# Designing a minibinder against a DUF6985 protein

The target is a DUF6985 domain-containing protein from Actinomycetota.

Target sequence: MTEKNDKRELWGRDFELPVSFVCASNEDILDSQRQARDAFLASWNEVEASKDAIARYCLNRDGDLIGDSITNIFKYVIPTDIFVLRNTDVHEVALMCNYRYDPEHGLAAVFENERLKKIIPQDEL

Starting binder sequence: GLELLELPDSNGILKVKFGGFEFLVDLDEDDDMWAANSDKDALEAMKELEGKPEEVKEIVEENR

Nothing here is measured in a lab: structures and outcomes alike are computed predictions.

## Step 1: Ser38

Problem: What does glutamine in place of Ser38 do in a binder loop?

Solution: It scores below the starting sequence, which remains the working design. Serine rests against the target's Thr80, while the glutamine variant cannot be placed reliably. The longer side chain may lack room.

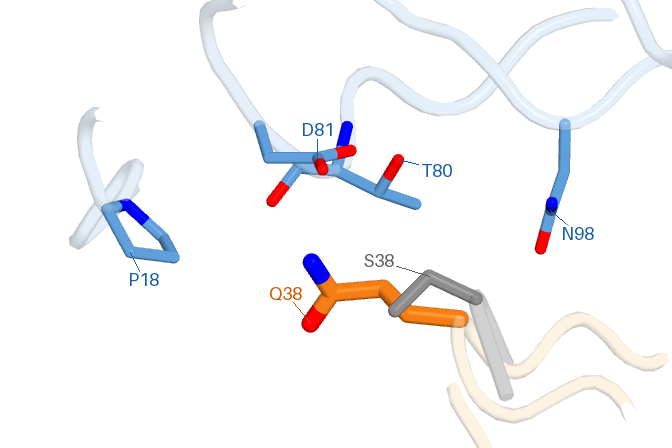
Glutamine (orange) in place of Ser38 (gray), overlaid on the earlier pose, with target Thr80, Asp81 and Asn98 in blue. Each close-up shows one of several predicted models, with close polar atoms joined by dashes; the text follows the consensus of the predictions, so the two can differ.

## Step 2: Trp34

Problem: How does asparagine in place of Trp34 fare on the binder's fourth strand?

Solution: It is predicted to bind worse. Tryptophan hydrogen-bonds to the backbone of target Phe74 and Lys75, and lies against two target stretches, Lys75 to Ile78 and Asn98 to Arg100. Asparagine, probably too small to span both, gives no dependable complex.

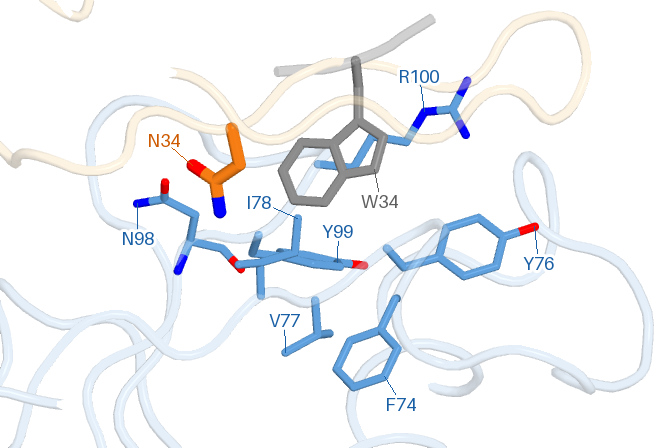
Asparagine in place of Trp34, overlaid on the earlier pose beside target Phe74, Ile78 and Arg100.

## Step 3: Ile13

Problem: What about aspartate in place of Ile13, on the binder's second strand?

Solution: The mutation is expected to hurt. Isoleucine covers target Arg13 and Phe74, whereas with aspartate the binder's position is uncertain. An acid could pair with arginine, but this spot appears to prefer a nonpolar side chain.

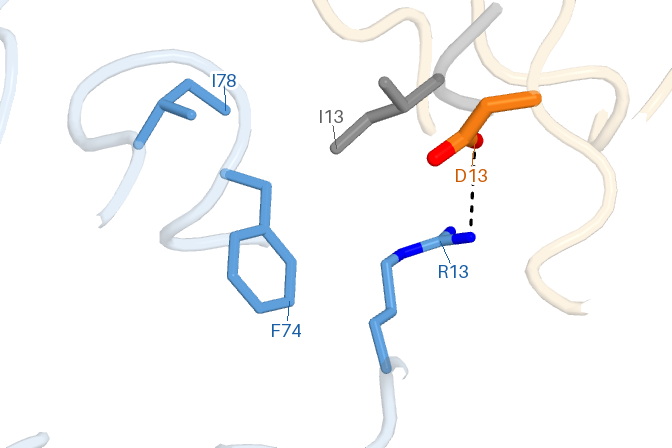
Aspartate in place of Ile13, with target Arg13, Phe74 and Ile78.

## Step 4: Trp34

Problem: How does the binder respond to phenylalanine in place of Trp34?

Solution: It underperforms in silico, with no convincing fit to the target. Phenylalanine is aromatic, but it is smaller than tryptophan and has no ring NH to donate to the target's backbone. Either difference could matter.

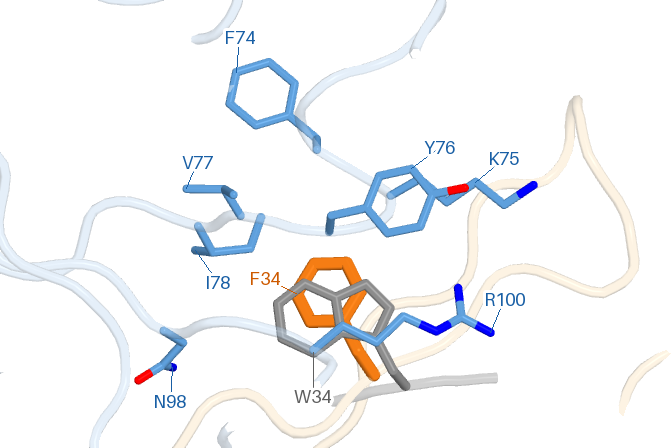
Phenylalanine in place of Trp34, with target Phe74, Lys75, Ile78 and Arg100.

## Step 5: Leu24

Problem: What follows from tyrosine in place of Leu24, on the binder's third strand?

Solution: By the model, this variant is less likely to bind. Leucine nestles against target Phe15 and Ile78, and no clear arrangement emerges with tyrosine. Its rigid ring and hydroxyl may be a poor match for that hydrophobic patch.

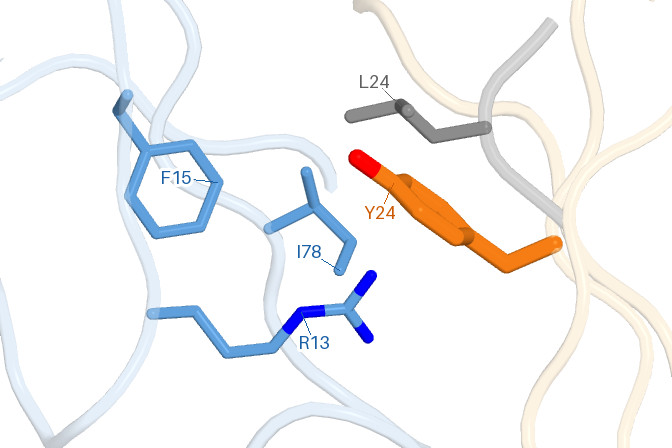
Tyrosine in place of Leu24, with target Arg13, Phe15 and Ile78.

## Step 6: Glu6

Problem: What is the effect of lysine in place of Glu6, on the binder's first strand?

Solution: It scores below the working design. Glutamate only grazes target Arg13, yet the lysine variant has no trustworthy placement. So faint a contact explains little, though repulsion between positive charges is plausible.

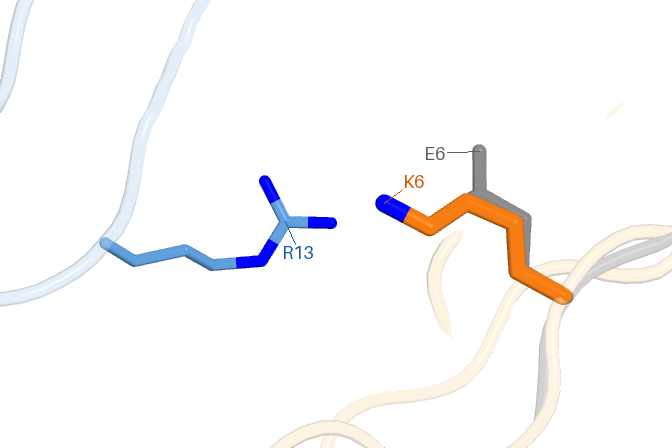
Lysine in place of Glu6, overlaid on the earlier pose beside target Arg13.

## Step 7: Trp34

Problem: Where does glutamine in place of Trp34 leave the binder?

Solution: It is predicted to bind worse, and how it would dock is unclear. Glutamine can donate hydrogen bonds, but presumably cannot replace the broad surface that tryptophan lays against target Ile78, Arg100 and their neighbours.

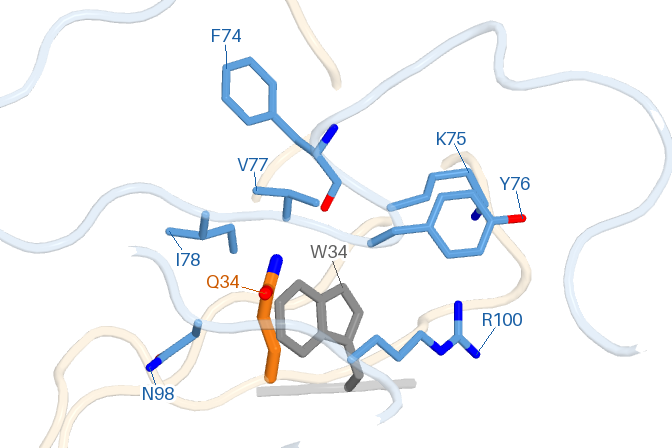
Glutamine in place of Trp34, overlaid on the earlier pose beside target Lys75, Ile78 and Arg100.

## Step 8: Leu43

Problem: What happens with methionine in place of Leu43, on the binder's first helix?

Solution: The two score about level, so leucine stays. Both nonpolar side chains lean on target Pro103. Elsewhere, binder Asp26 loses its salt bridge to target Lys75, at no evident net cost.

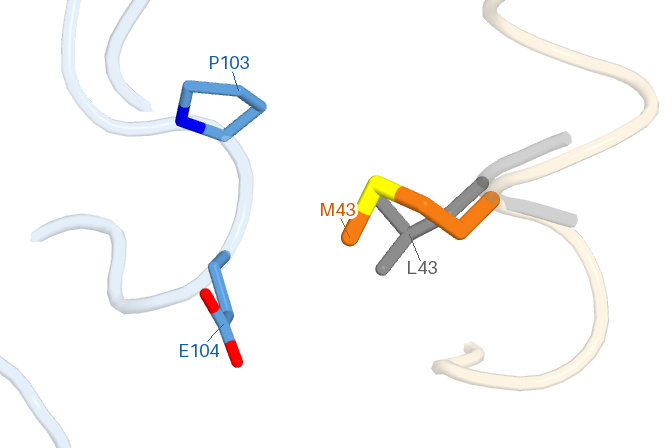
Methionine in place of Leu43, with target Pro103 and Glu104.

## Step 9: Asp9

Problem: How does valine in place of Asp9 play out in a binder loop?

Solution: It underperforms in silico, and the working design is still the starting sequence. Aspartate forms a salt bridge with target Arg13. Uncharged valine cannot, which may be why the model finds no reliable complex.

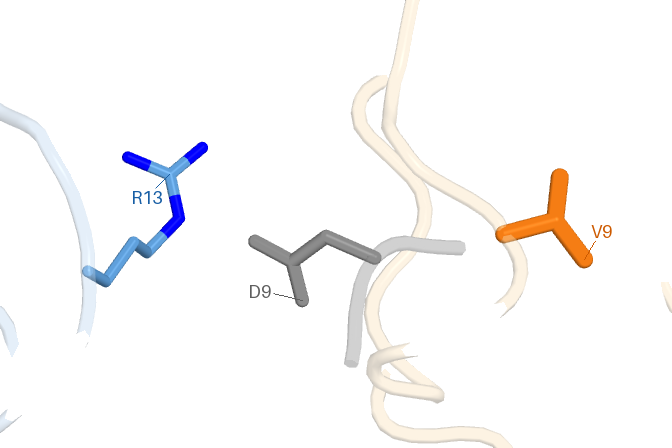
Valine in place of Asp9, overlaid on the earlier pose beside target Arg13.

## Step 10: Asn11

Problem: What does phenylalanine in place of Asn11 do in the same binder loop?

Solution: It is predicted to bind better and joins the working design. Asparagine touches target Phe74 and hydrogen-bonds to the backbone of target Gly12. Phenylalanine gives up that bond but lies across the target's Gly12, Arg13 and Phe74, keeping the backbone hydrogen bond to target Asn72. The wider packing seems to outweigh the lost polar contact.

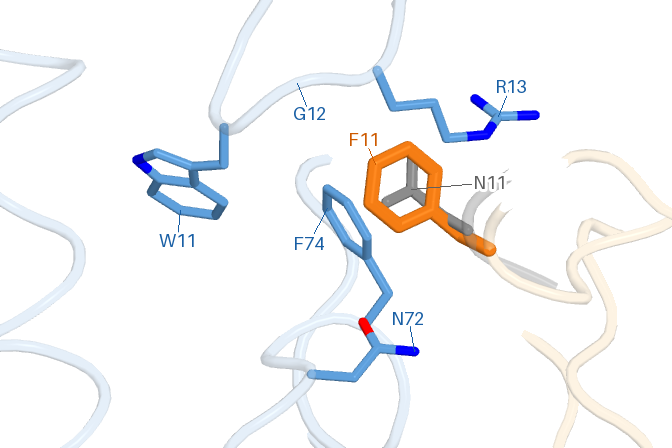
Phenylalanine in place of Asn11, with target Gly12, Arg13, Asn72 and Phe74.

## Step 11: Asp32

Problem: What comes of leucine in place of Asp32, on the binder's fourth strand?

Solution: The variant scores far below the new working design. Aspartate pairs with target Arg100, and with leucine the docking becomes uncertain. The two side chains branch similarly, which points to the lost charge as the likely cause.

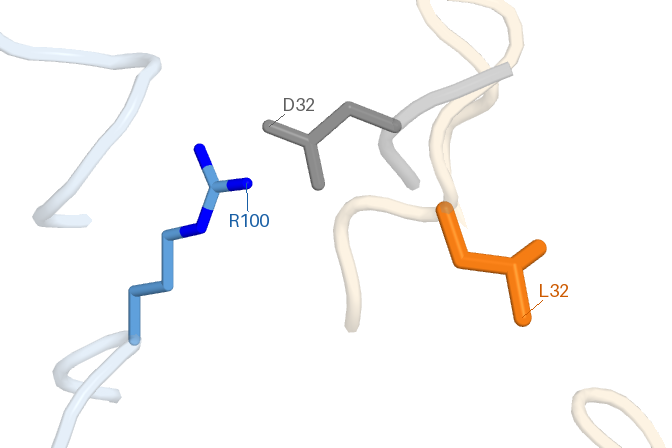
Leucine in place of Asp32, overlaid on the earlier pose beside target Arg100.

## Step 12: Trp34

Problem: How does the binder fare with glutamate in place of Trp34?

Solution: It is far less likely to bind, by the model, which cannot position it with confidence. Target Lys75 and Arg100 offer positive charges nearby, but any attraction apparently fails to make up for tryptophan's packing and hydrogen bonding.

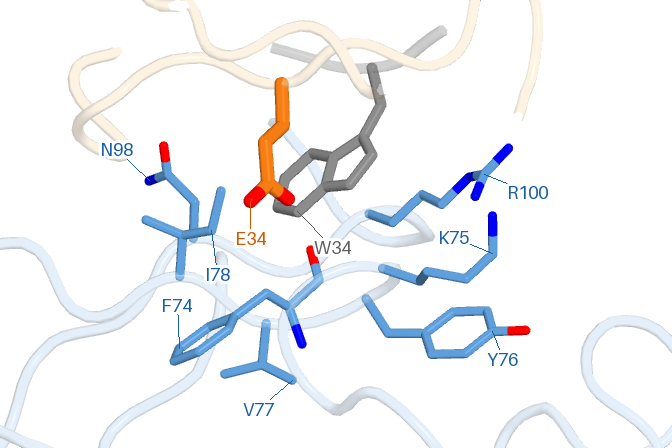
Glutamate in place of Trp34, overlaid on the earlier pose beside target Lys75, Ile78 and Arg100.

## Step 13: Leu24

Problem: What does valine in place of Leu24 mean for the binder?

Solution: This mutation is expected to hurt badly, and it leaves no credible fit. Valine is hydrophobic but shorter, and may not reach target Phe15 and Ile78 as leucine does. Together with the tyrosine result, this suggests a site that is particular about size and shape.

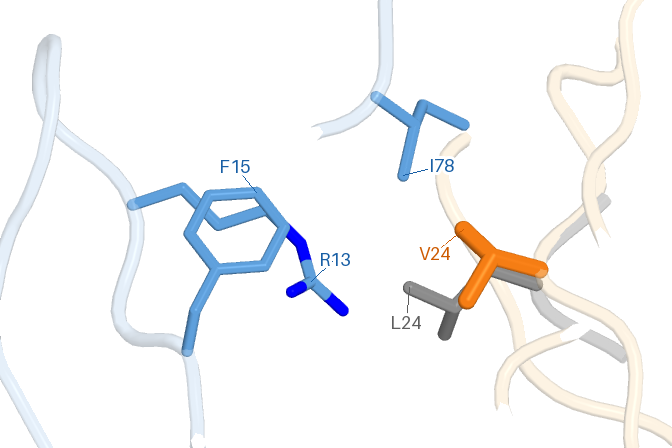
Valine in place of Leu24, overlaid on the earlier pose beside target Phe15 and Ile78.

## Step 14: Phe11

Problem: What about isoleucine in place of the binder's Phe11?

Solution: It underperforms by a wide margin in silico, so phenylalanine stays. The ring spreads over target Gly12, Arg13 and Phe74, while the isoleucine variant lacks a dependable placement. Hydrophobicity alone seems insufficient, and a flat ring may suit this surface better than a branched chain.

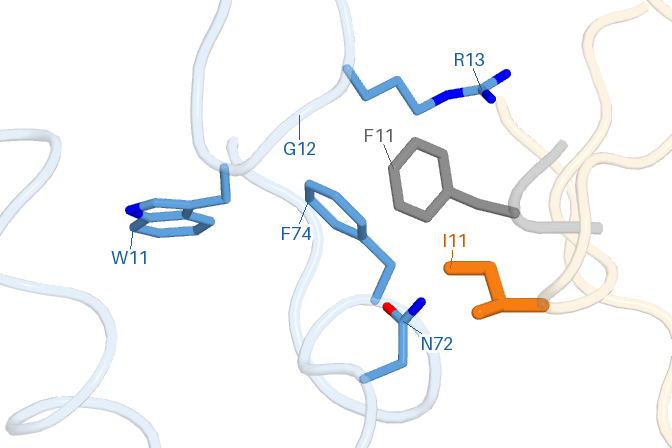
Isoleucine in place of Phe11, with target Gly12, Arg13, Asn72 and Phe74.

## Step 15: Asp26

Problem: What happens with tyrosine in place of Asp26, on the binder's third strand?

Solution: It scores far above the working design and is carried forward alongside Phe11. Going into this step, aspartate simply rests against target Lys75. Tyrosine keeps that contact and also reaches target Phe74, while binder Asp32 gains a salt bridge to the same lysine. The added aromatic packing and the new charge pair may both contribute, but their shares cannot be separated.

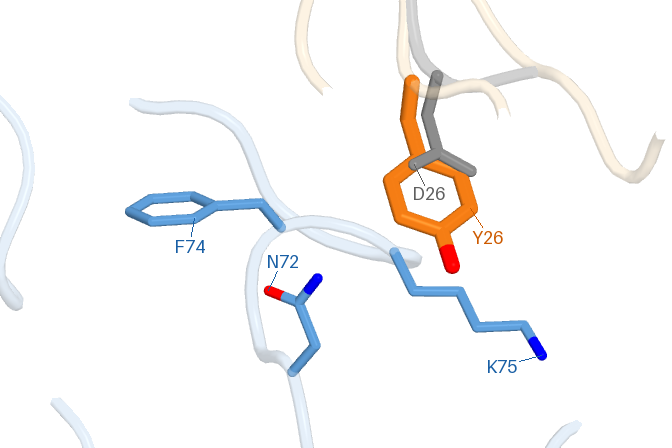
Tyrosine in place of Asp26, with target Asn72, Phe74 and Lys75.

## Step 16: Met46

Problem: How does arginine in place of Met46 fare on the binder's first helix?

Solution: Predicted binding is essentially unchanged, and methionine is kept. Either residue sits against target Pro103, so the hydrocarbon part of arginine probably does the same job as methionine.

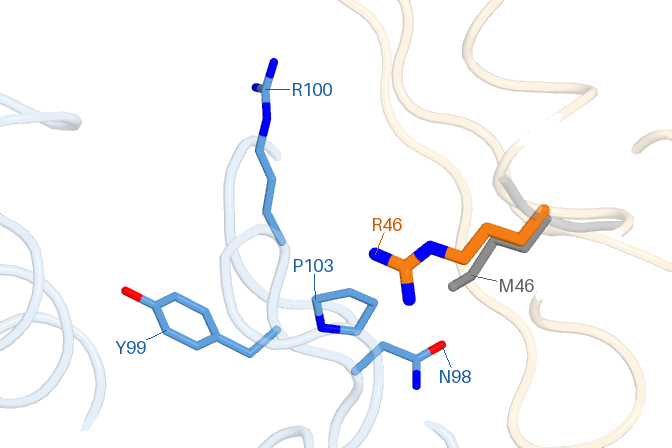
Arginine in place of Met46, with target Asn98, Tyr99, Arg100 and Pro103.

## Step 17: Asp9

Problem: What is the effect of serine in place of the binder's Asp9?

Solution: The variant is predicted to bind far worse and is dropped. The salt bridge to target Arg13 disappears, and serine finds no lasting partner. Binder Phe11 also loses its packing against target Arg13 and its backbone hydrogen bond to target Asn72, and binder Ser38 leaves target Thr80. A new contact between binder Ile13 and target Phe15 does not compensate. The salt bridge may therefore help seat the whole loop.

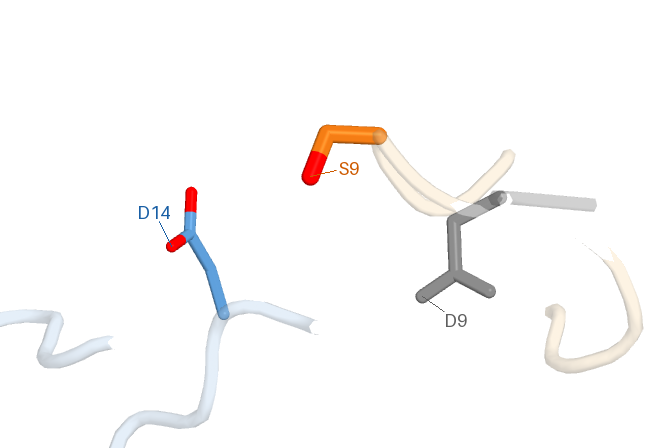
Serine in place of Asp9, with the earlier binder overlaid on the new pose and target Asp14 shown.

## Step 18: Ile13

Problem: How does the binder respond to leucine in place of Ile13?

Solution: It scores about the same, so the working design keeps isoleucine. Both isomers cover target Arg13 and Phe74. Elsewhere, binder Leu24 parts from target Phe15, binder Tyr26 parts from target Phe74, and binder Asn37 loses its backbone hydrogen bond to target Asn98. The contacts do not explain why these losses cost so little.

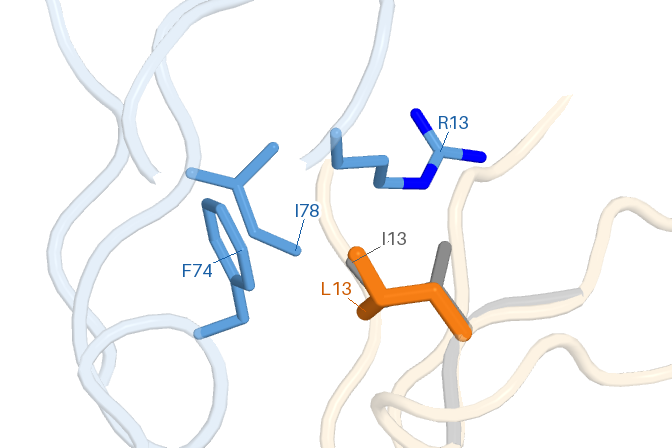
Leucine in place of Ile13, with target Arg13, Phe74 and Ile78.

## The final design

The best design carries phenylalanine in place of Asn11 and tyrosine in place of Asp26. It is predicted to bind far better than the starting binder, and its interface is modelled with confidence.

Final sequence: GLELLELPDSFGILKVKFGGFEFLVYLDEDDDMWAANSDKDALEAMKELEGKPEEVKEIVEENR

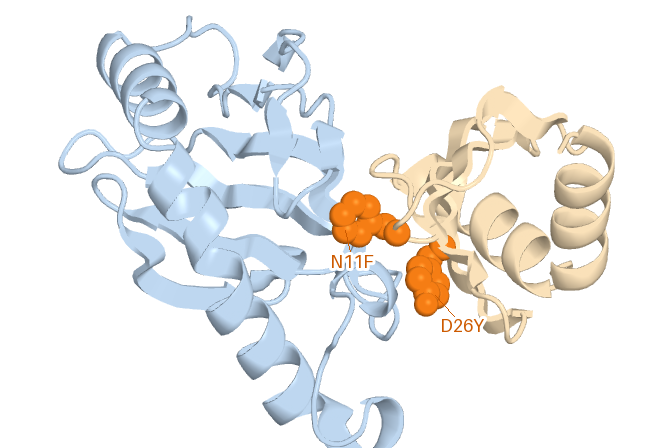
The whole final complex, with the target in pale blue, the binder in pale orange and its changed side chains, Phe11 and Tyr26, as orange spheres.

## What this target wants from a binder

The predictions favor tryptophan at binder position 34, where it bridges two stretches of the target and hydrogen-bonds to its backbone. They also favor leucine at position 24, against target Phe15 and Ile78.

Both predicted gains come from aromatic rings beside target Phe74: phenylalanine at binder position 11 and, with the larger effect, tyrosine at 26. Binder position 13 meets the same target residue and accepts either isoleucine or leucine.

Around this packing, the model prefers acids facing the target's positive charges. Binder Asp9 pairs with target Arg13, and binder Asp32 with target Lys75 and Arg100. The binder helix over target Pro103 appears more forgiving, tolerating methionine at 43 or arginine at 46 without a clear gain.

In the binder, the predictions argue against replacing Trp34 with anything smaller, even another aromatic, and against removing the charge of Asp9 or Asp32. They likewise disfavor lysine at 6, isoleucine at 11, aspartate at 13, valine or tyrosine at 24, and glutamine in place of the compact Ser38.